# Interface mutations in a minibinder against a molybdopterin synthase catalytic subunit

The target was the molybdopterin synthase catalytic subunit of a Gammaproteobacteria bacterium. Its site combined a stretch running from a strand into a helix with a second segment bearing an exposed tryptophan. The binder, a 79-residue miniprotein, faced it with two helices. All structures and outcomes were model predictions, and none was tested experimentally.

Target sequence: MHIKICPEAFNPWSEVADYPTHSKMKPGSYGACSVFVGFMRDFNLGDKVRCMELEHYHGMTEKLLTEHAEKVNQQYDLAELLIMHRVGMIYPQDPIVLVAAWSAHRAEAFDGCRDMMEYLKAKATFWKRESLEDSEDQRWVDNRKAMS

Starting binder: NEMSARERRIRRLKEEMKENAAVMMEYLEKNDDVSREEIEQMIRMVKQFRRFMRAAGDYEAAEEFERAIRILEERLRRQ

Structure prediction before any mutation:
């Protein structure tokens, strides 16, 4: 299991492809992988968005994510769970979140990935502020809507 | 008589701020090893929530966040 808060852009597809190589997962021990990637959109709340600033609570966010990820890993008997979440200045089309769950069978991979994403939407302690293209004003963004 | 999309988003943001402050307070109650830097960041964030509530005219919620700030500041002094 690996959880990373990323202050710079990452490529979710290479991260998923490379992770089994660097993990303790045995070749052939999994039969499924479920992957969710969330991206920053150009529009939110009806307005064109130029960029987003995202912060997290150092310590608390990592600890709470780790605790829930451990429960998900155990509950769904996952072979591995990878979570990456972007912070800092984020621009349209940037990946924001990656959740990848490996398991022997597809049901557990789907359920574990979905459970982890529902937690991130409902309970994640990331704070978002958008800079609007047609305004110099910023606004608070609902964390759950921005990740959908 | 349906709420506008903007009004729905503002209400949802208020609920989110209250829930996150509650998560923060529960975390502090359950964990003895919260660093000075973590608590300072929490204070900065709750001050922004208080500012939002005042700007939105929700002075009862702003007072709740003011109490939360005092709790956080007291915790910080004990570090």
């Amino acid at each position: 299991m690996h959880i990373k808060i990323c202050p710079e852009a990452f490529n979710p597809w290479s991260e998923v492809a490379d992770y089994p190589t660097h993990s303790k997962m045995k070749p052939g021990s999994y039969g499924a992988c479920s992957v969710f990637v969330g991206f920053m959109r150009d529009f939110n709340l009806g307005d064109k968005v130029r960029c987003m600033e995202l912060e997290h609570y150092h310590g608390m966010t990592e600890k709470l994510l780790t605790e829930h990820a451990e429960k998900v890993n155990q509950q769904y008997d996952l072979a591995e769970l990878l979570i990456m979440h972007r912070v800092g200045m984020i621009y349209p089309q940037d990946p924001i979140v990656l959740v990848a769950a490996w398991s022997a069978h597809r049901a557990e991979a789907f359920d574990g990935c979905r459970d982890m994403m529902e937690y991130l939407k409902a309970k994640a302690t990331f704070w978002k502020r958008e800079s609007l293209e047609d305004s110099e004003d910023q606004r608070w963004v609902d964390n759950r809507k921005a990740m959908s | 008589n349906e709420m506008s999309a903007r009004e729905r988003r503002i209400r949802r943001l208020k609920e989110e701020m209250k829930e996150n402050a509650a998560v923060m307070m529960e975390y502090l109650e359950k964990n003895d090893d919260v660093s000075r830097e973590e608590i300072e960041q929490m204070i900065r964030m709750v001050k922004q929530f208080r500012r939002f509530m005042r700007a939105a005219g929700d002075y009862e919620a702003a007072e709740e966040f003011e109490r939360a700030i005092r709790i956080l500041e007291e915790r910080l002094r004990r570090q």

Each mutant was compared with the template, the best design up to that point. Mutated residues belong to the binder, and their contact partners to the target.

## Glu16 to Pro and Glu38 to Trp

Glu16, in helix 1, lay near the like-charged target Asp142. Glu38, in helix 2, touched His58 and Gly59 and hydrogen-bonded to the Met60 backbone. With both mutations, predicted binding was about the same. The pose shifted, placing Pro16 against Trp127 and Asp142, and Trp38 against Tyr57 and Met60. New packing may have offset lost polar contacts.

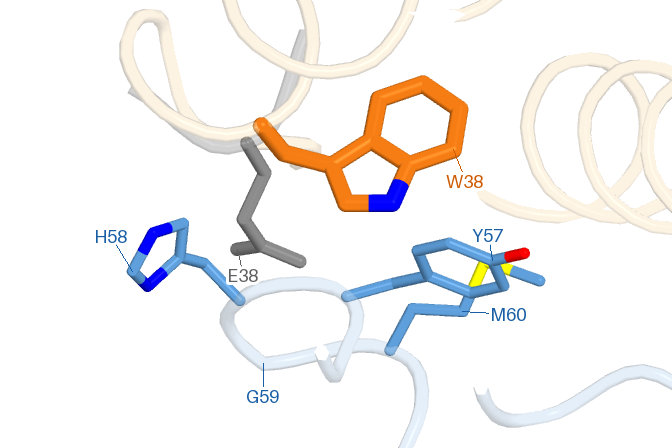
Glu38 to Trp beside target Tyr57 to Met60, with the old side chain gray, the new one orange and target residues blue. The close-ups each come from a single predicted structure, whose polar contacts are dashed; a bond that most other predictions lack is treated as absent in the text.

## Arg9 to Met and Glu38 to Lys

Arg9, in helix 1, rested on target Leu45, and Glu38 on His58 and Gly59. Of the two designs, the template was predicted to bind far better. The mutant could not be placed reliably, leaving the cause unresolved.

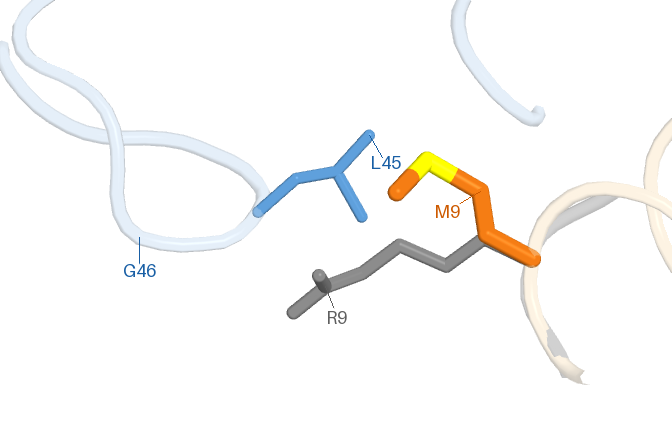
Arg9 to Met, overlaid on the template's pose, near target Leu45 and Gly46.

## Gln41 to Glu and Met42 to Leu

In helix 2, Gln41 hydrogen-bonded to the backbone of target His56 and His58, while Met42 packed against Tyr57 and Met60. The mutations were predicted to reduce affinity sharply, and no dependable pose emerged. Glutamate lacks the amide's hydrogen-bond donor, and branched leucine may have fitted poorly.

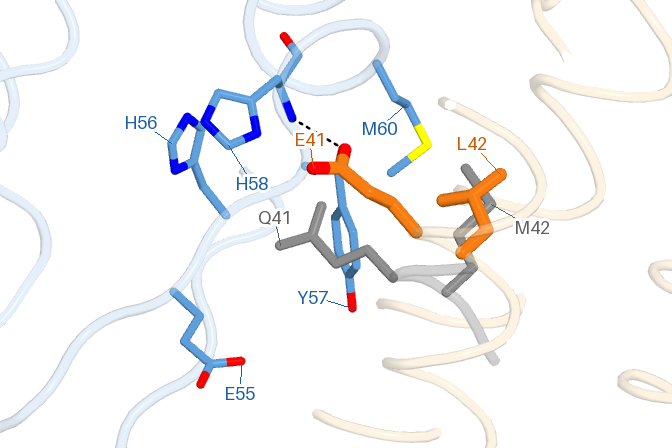
Gln41 to Glu and Met42 to Leu near target His56, Tyr57, His58 and Met60.

## Glu19 to Met and Tyr27 to Phe

In helix 1, Glu19 formed a salt bridge with target Lys123, and Tyr27 lay against Met60, Lys63 and Leu64. Modelled binding was essentially unchanged. Met19 only grazed Ala122 and Ala124, while Phe27 kept all three partners, suggesting that the salt bridge and the hydroxyl were dispensable.

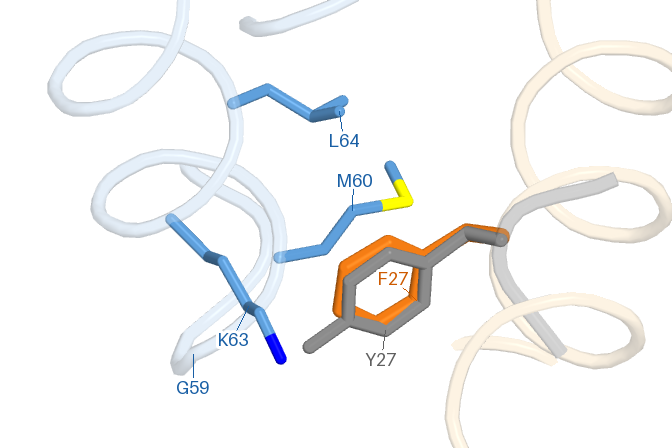
Tyr27 to Phe beside target Met60, Lys63 and Leu64.

## Glu16 to Lys and Met17 to Ala

Glu16 sat near target Asp142, and its neighbour Met17 had no persistent contact. The mutant was the better predicted binder and became the template. Lys16 hydrogen-bonded to the backbone of Lys121 and Ala124, and both new residues packed against Trp127. Relief of charge repulsion and a closer fit to the indole may each have helped.

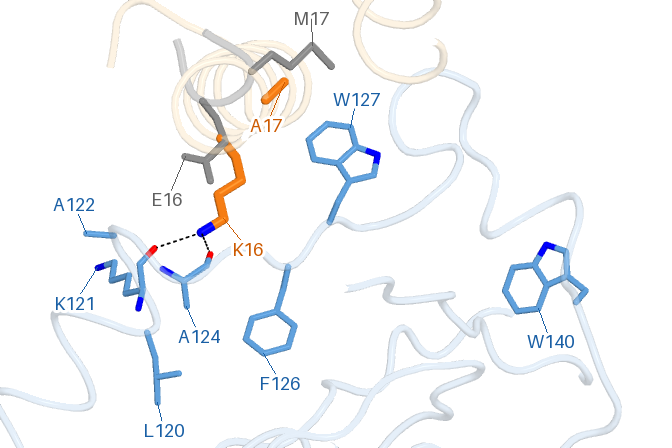
Glu16 to Lys and Met17 to Ala near target Lys121, Ala124 and Trp127.

## Arg9 to Asn and Glu38 to Phe

Arg9 now lay near the like-charged target Lys128, and Glu38 skimmed His58 to Met60. The pair was predicted to lower affinity. In a shifted pose, Asn9 bonded to the backbone of Trp140 and Asp142, and Phe38 met Met60, Lys63 and Leu64. Binder Asn20 lost its hydrogen bond to Tyr57 and Glu19 its salt bridge, so the shift may have cost more than it gained.

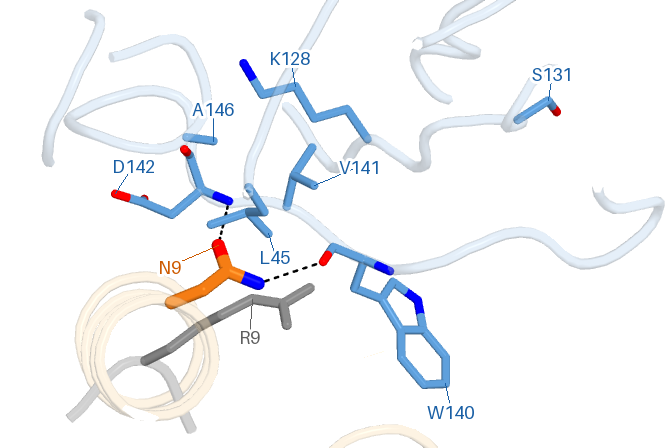
Arg9 to Asn near target Leu45, Lys128, Trp140 and Asp142.

## Arg6 to Glu and Met42 to Tyr

Arg6, in helix 1, brushed target Leu132, and Met42 packed against Tyr57 and Met60. With these mutations, computed binding improved, and both were carried forward. Glu6 made no lasting contact. Tyr42 packed against Tyr57 and hydrogen-bonded to the backbone of His58 and Met60. This dual role offered the likelier explanation, although the mutations were not separated.

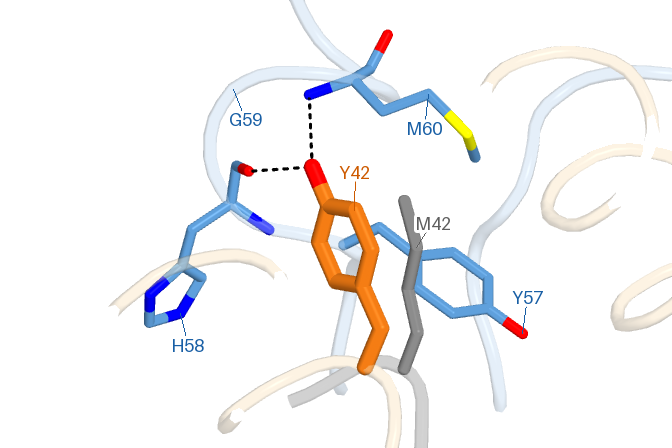
Met42 to Tyr beside target Tyr57, His58 and Met60.

## Asn20 to Arg and Gln48 to Ala

Asn20, in helix 1, hydrogen-bonded to target Tyr57 and the Phe126 backbone. Gln48, in helix 2, bonded to Glu55 and touched Arg129. The template was by far the stronger predicted binder. Arg20 still found hydrogen bonds, but Ala48 made no stable contact and binder Lys16 left Trp127. Arginine's bulk or the missing Gln48 amide could have been responsible.

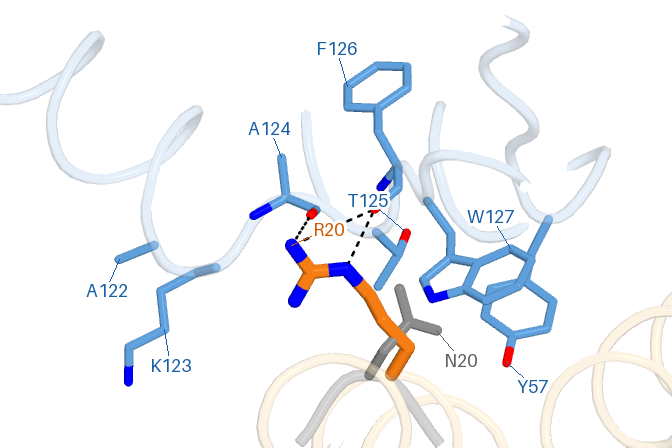
Asn20 to Arg near target Tyr57, Ala124, Thr125 and Phe126.

## Lys16 to Phe and Tyr27 to Leu

Lys16 lay against target Trp127, and Tyr27 against Met60, Lys63 and Leu64. The pair was predicted to weaken binding greatly, and the pose became uncertain. Leucine may have covered that patch less well than a ring, or Phe16 may have crowded Trp127.

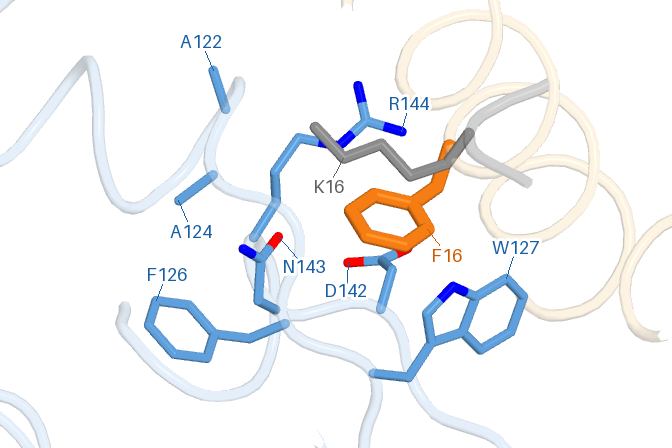
Lys16 to Phe near target Ala124, Trp127 and Asp142.

## Arg9 to Lys and Ala55 to Gly

Arg9 formed a salt bridge with target Glu130 in this template, and Ala55, in helix 2, touched Leu132. Predicted binding stayed about level. Lys9 held no steady contact and Gly55 scarcely reached Leu132, suggesting that these peripheral contacts contributed little.

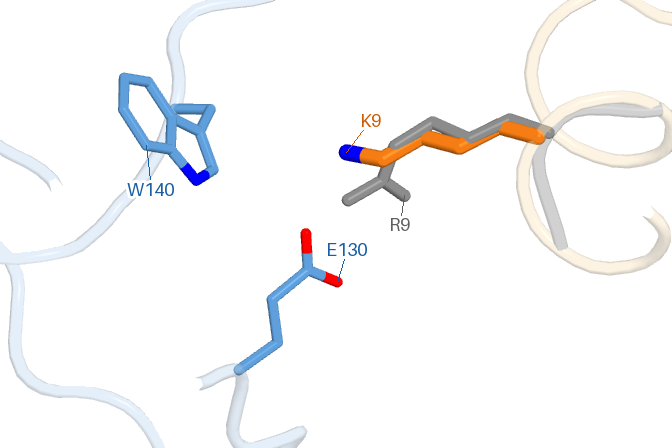
Arg9 to Lys near target Glu130 and Trp140, with the template overlaid on the new pose.

## Tyr27 to Arg and Ala55 to Gly

Tyr27 covered target Met60, Lys63 and Leu64, and Ala55 touched Leu132. The prediction strongly favored the template, and the mutant had no reliable pose. Since Gly55 had just been tolerated, Arg27 was the likelier cause, bringing positive charge to a largely nonpolar patch beside Lys63.

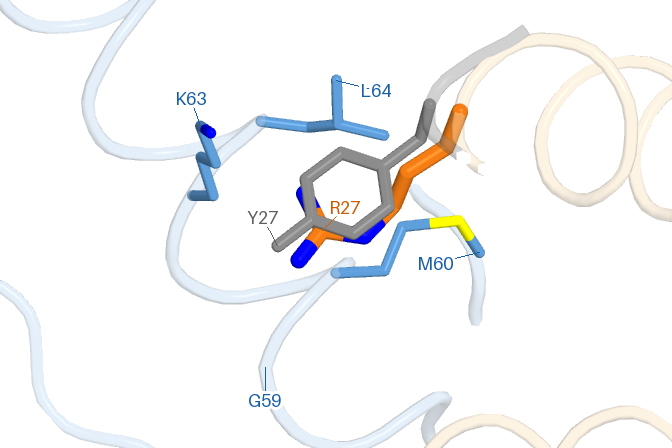
Tyr27 to Arg beside target Met60, Lys63 and Leu64.

## Glu38 to Tyr and Tyr42 to Arg

Glu38 grazed target His58 and Gly59, while Tyr42 packed against Tyr57 and bonded to the nearby backbone. The mutations were predicted to cut affinity steeply, with no trustworthy pose. Losing the ring at position 42 was a plausible cause, though Tyr38 could have contributed.

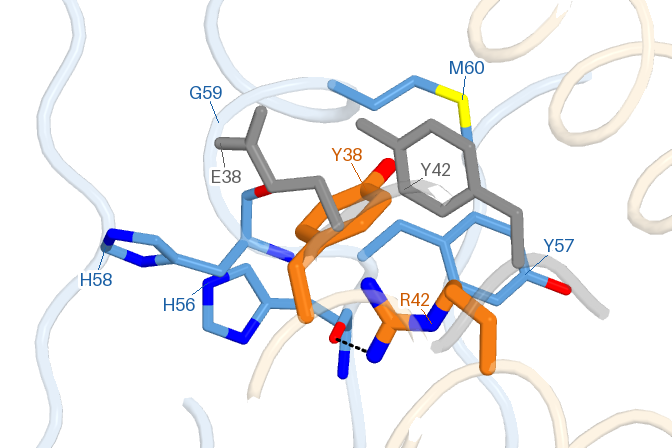
Glu38 to Tyr and Tyr42 to Arg near target His56 to Met60.

## Ala21 to Met and Tyr42 to Leu

Ala21, in helix 1, lightly touched target Tyr57, and Tyr42 bonded to the backbone of His58 and Met60. Modelled binding was much worse. Met21 found no steady partner. Leu42 packed against Tyr57 and Met60 but could not make the hydrogen bonds, which probably explained part of the decline.

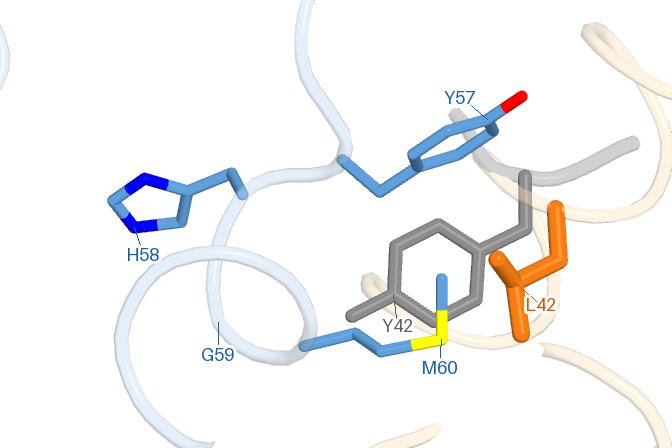
Tyr42 to Leu beside target Tyr57, His58 and Met60.

## Arg9 to Phe and Tyr27 to Glu

Arg9 paired with target Glu130, and Tyr27 rested on Met60, Lys63 and Leu64. The template was the far better predicted binder, and the mutant's placement was unclear. A carboxylate probably suited the nonpolar patch poorly despite Lys63, although Phe9 was not ruled out.

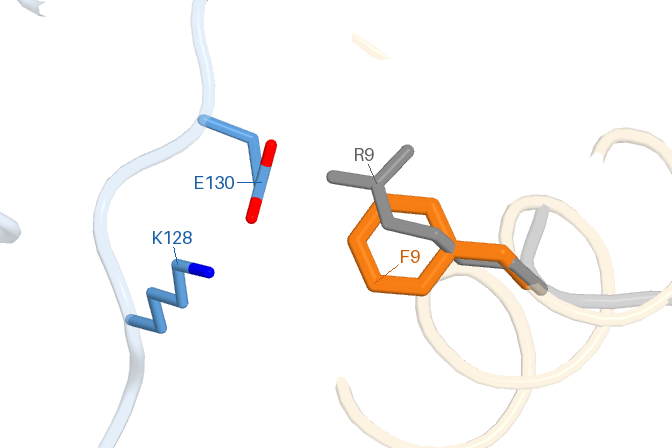
Arg9 to Phe, overlaid on the template's pose, near target Lys128 and Glu130.

## Glu38 to Ser and Gln41 to Asn

Glu38 skimmed target His58 and Gly59, and Gln41 bonded to the backbone of His56 and His58. The pair was predicted to roughly preserve affinity, and the template was retained. Ser38 hydrogen-bonded to the His58 backbone, and Asn41 kept both of glutamine's bonds, so the shorter amide apparently sufficed.

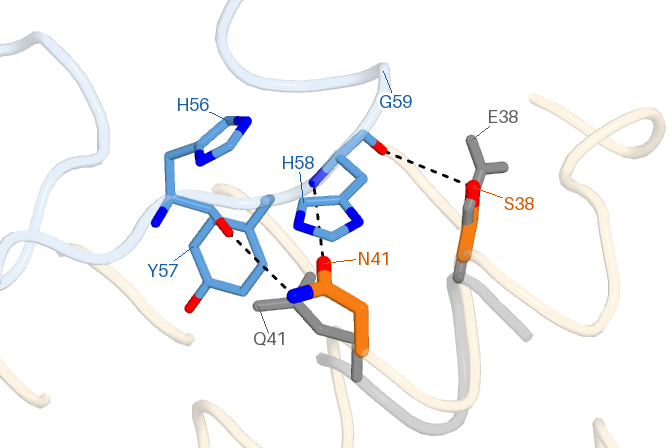
Glu38 to Ser and Gln41 to Asn near target His56 to Gly59.

## Ala17 to Val and Met24 to His

In helix 1, Ala17 sat against target Trp127, and Met24 against Tyr57 and Met60. With both replaced, computed binding was far weaker and no clear pose formed. Valine may have crowded the indole, or polar histidine may have disrupted hydrophobic packing.

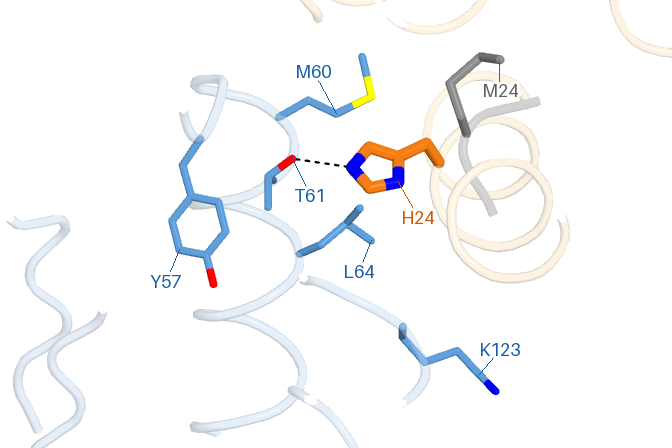
Met24 to His near target Tyr57, Met60 and Leu64.

## Tyr27 to Ile and Gln48 to Asn

Tyr27 packed against target Met60, Lys63 and Leu64, while Gln48 reached Glu55 and Arg129. The template was expected to bind much better, and the mutant could not be positioned with confidence. Ile27 lacked the flat ring, and Asn48 may have been too short.

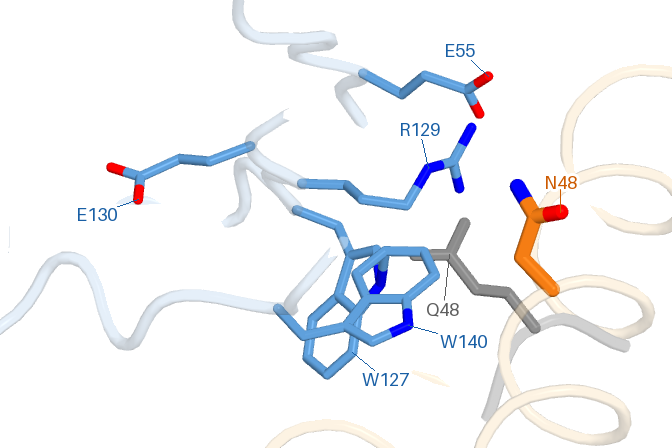
Gln48 to Asn near target Glu55, Trp127 and Arg129.

## Arg9 to Lys and Ala17 to Gln

Arg9 paired with target Glu130, and Ala17 touched Trp127. The mutations were predicted to reduce affinity. Neither new residue held a contact, binder Lys16 left Trp127, and Asn20 lost its bond to the Phe126 backbone. Because Lys9 had been tolerated earlier, the larger residue at position 17 was the likelier cause.

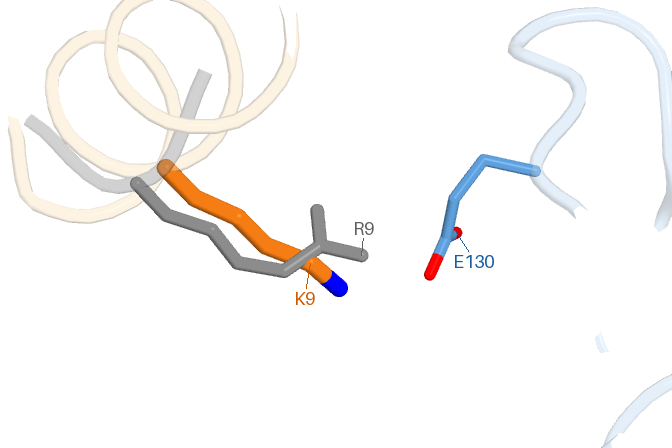
Arg9 to Lys near target Glu130.

## Gln41 to Asn and Phe49 to Gln

Gln41 bonded to the backbone of target His56 and His58, and Phe49, in helix 2, packed against Trp127. With both mutations, predicted binding improved, and they were kept. Asn41 retained the His58 bond, while Gln49 stayed against Trp127 and added a hydrogen bond to Tyr57. Asn41 had brought no gain alongside Ser38, which pointed to Gln49 without proving its role.

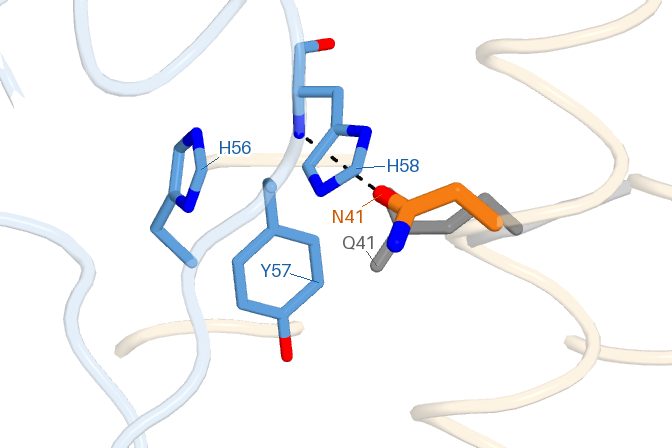
Gln41 to Asn beside target His56, Tyr57 and His58.

## Final design and target preferences

That mutant was the best overall, with a confidently modelled interface and far better predicted binding than the starting design. It carried Glu6, Lys16, Ala17, Asn41, Tyr42 and Gln49.

Final binder: NEMSAEERRIRRLKEKAKENAAVMMEYLEKNDDVSREEIENYIRMVKQQRRFMRAAGDYEAAEEFERAIRILEERLRRQ

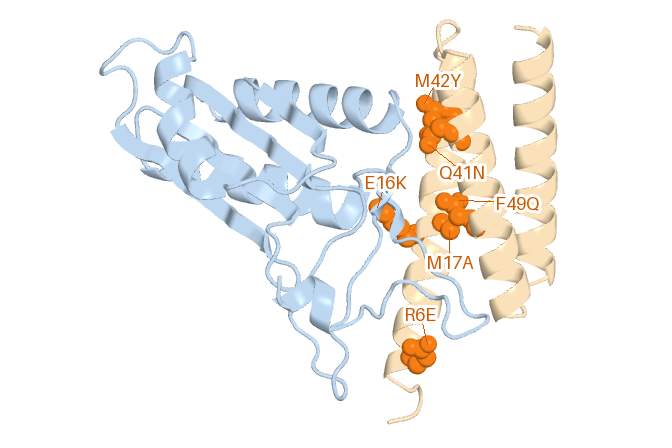
The final complex, with the target pale blue, the binder pale orange and the mutated side chains as orange spheres.

The predictions favored an interface centered on target Tyr57, Met60 and Trp127, with the qualification that every mutation was tested in a pair. In binder helix 1, they favored lysine at 16, a small residue at 17 against Trp127, asparagine at 20, methionine at 24 and an aromatic ring at 27. In helix 2, they favored an amide at 41 and tyrosine at 42 to bond with the target backbone around His58, plus glutamines at 48 and 49 around Trp127. Binder positions 9, 19, 38 and 55 tolerated some substitutions.

The predictions argued against aliphatic or charged residues at 27, leucine or arginine at 42, glutamate at 41, larger side chains at 17 and shorter ones at 48. Overall, they favored close packing combined with hydrogen bonds to the target's exposed backbone.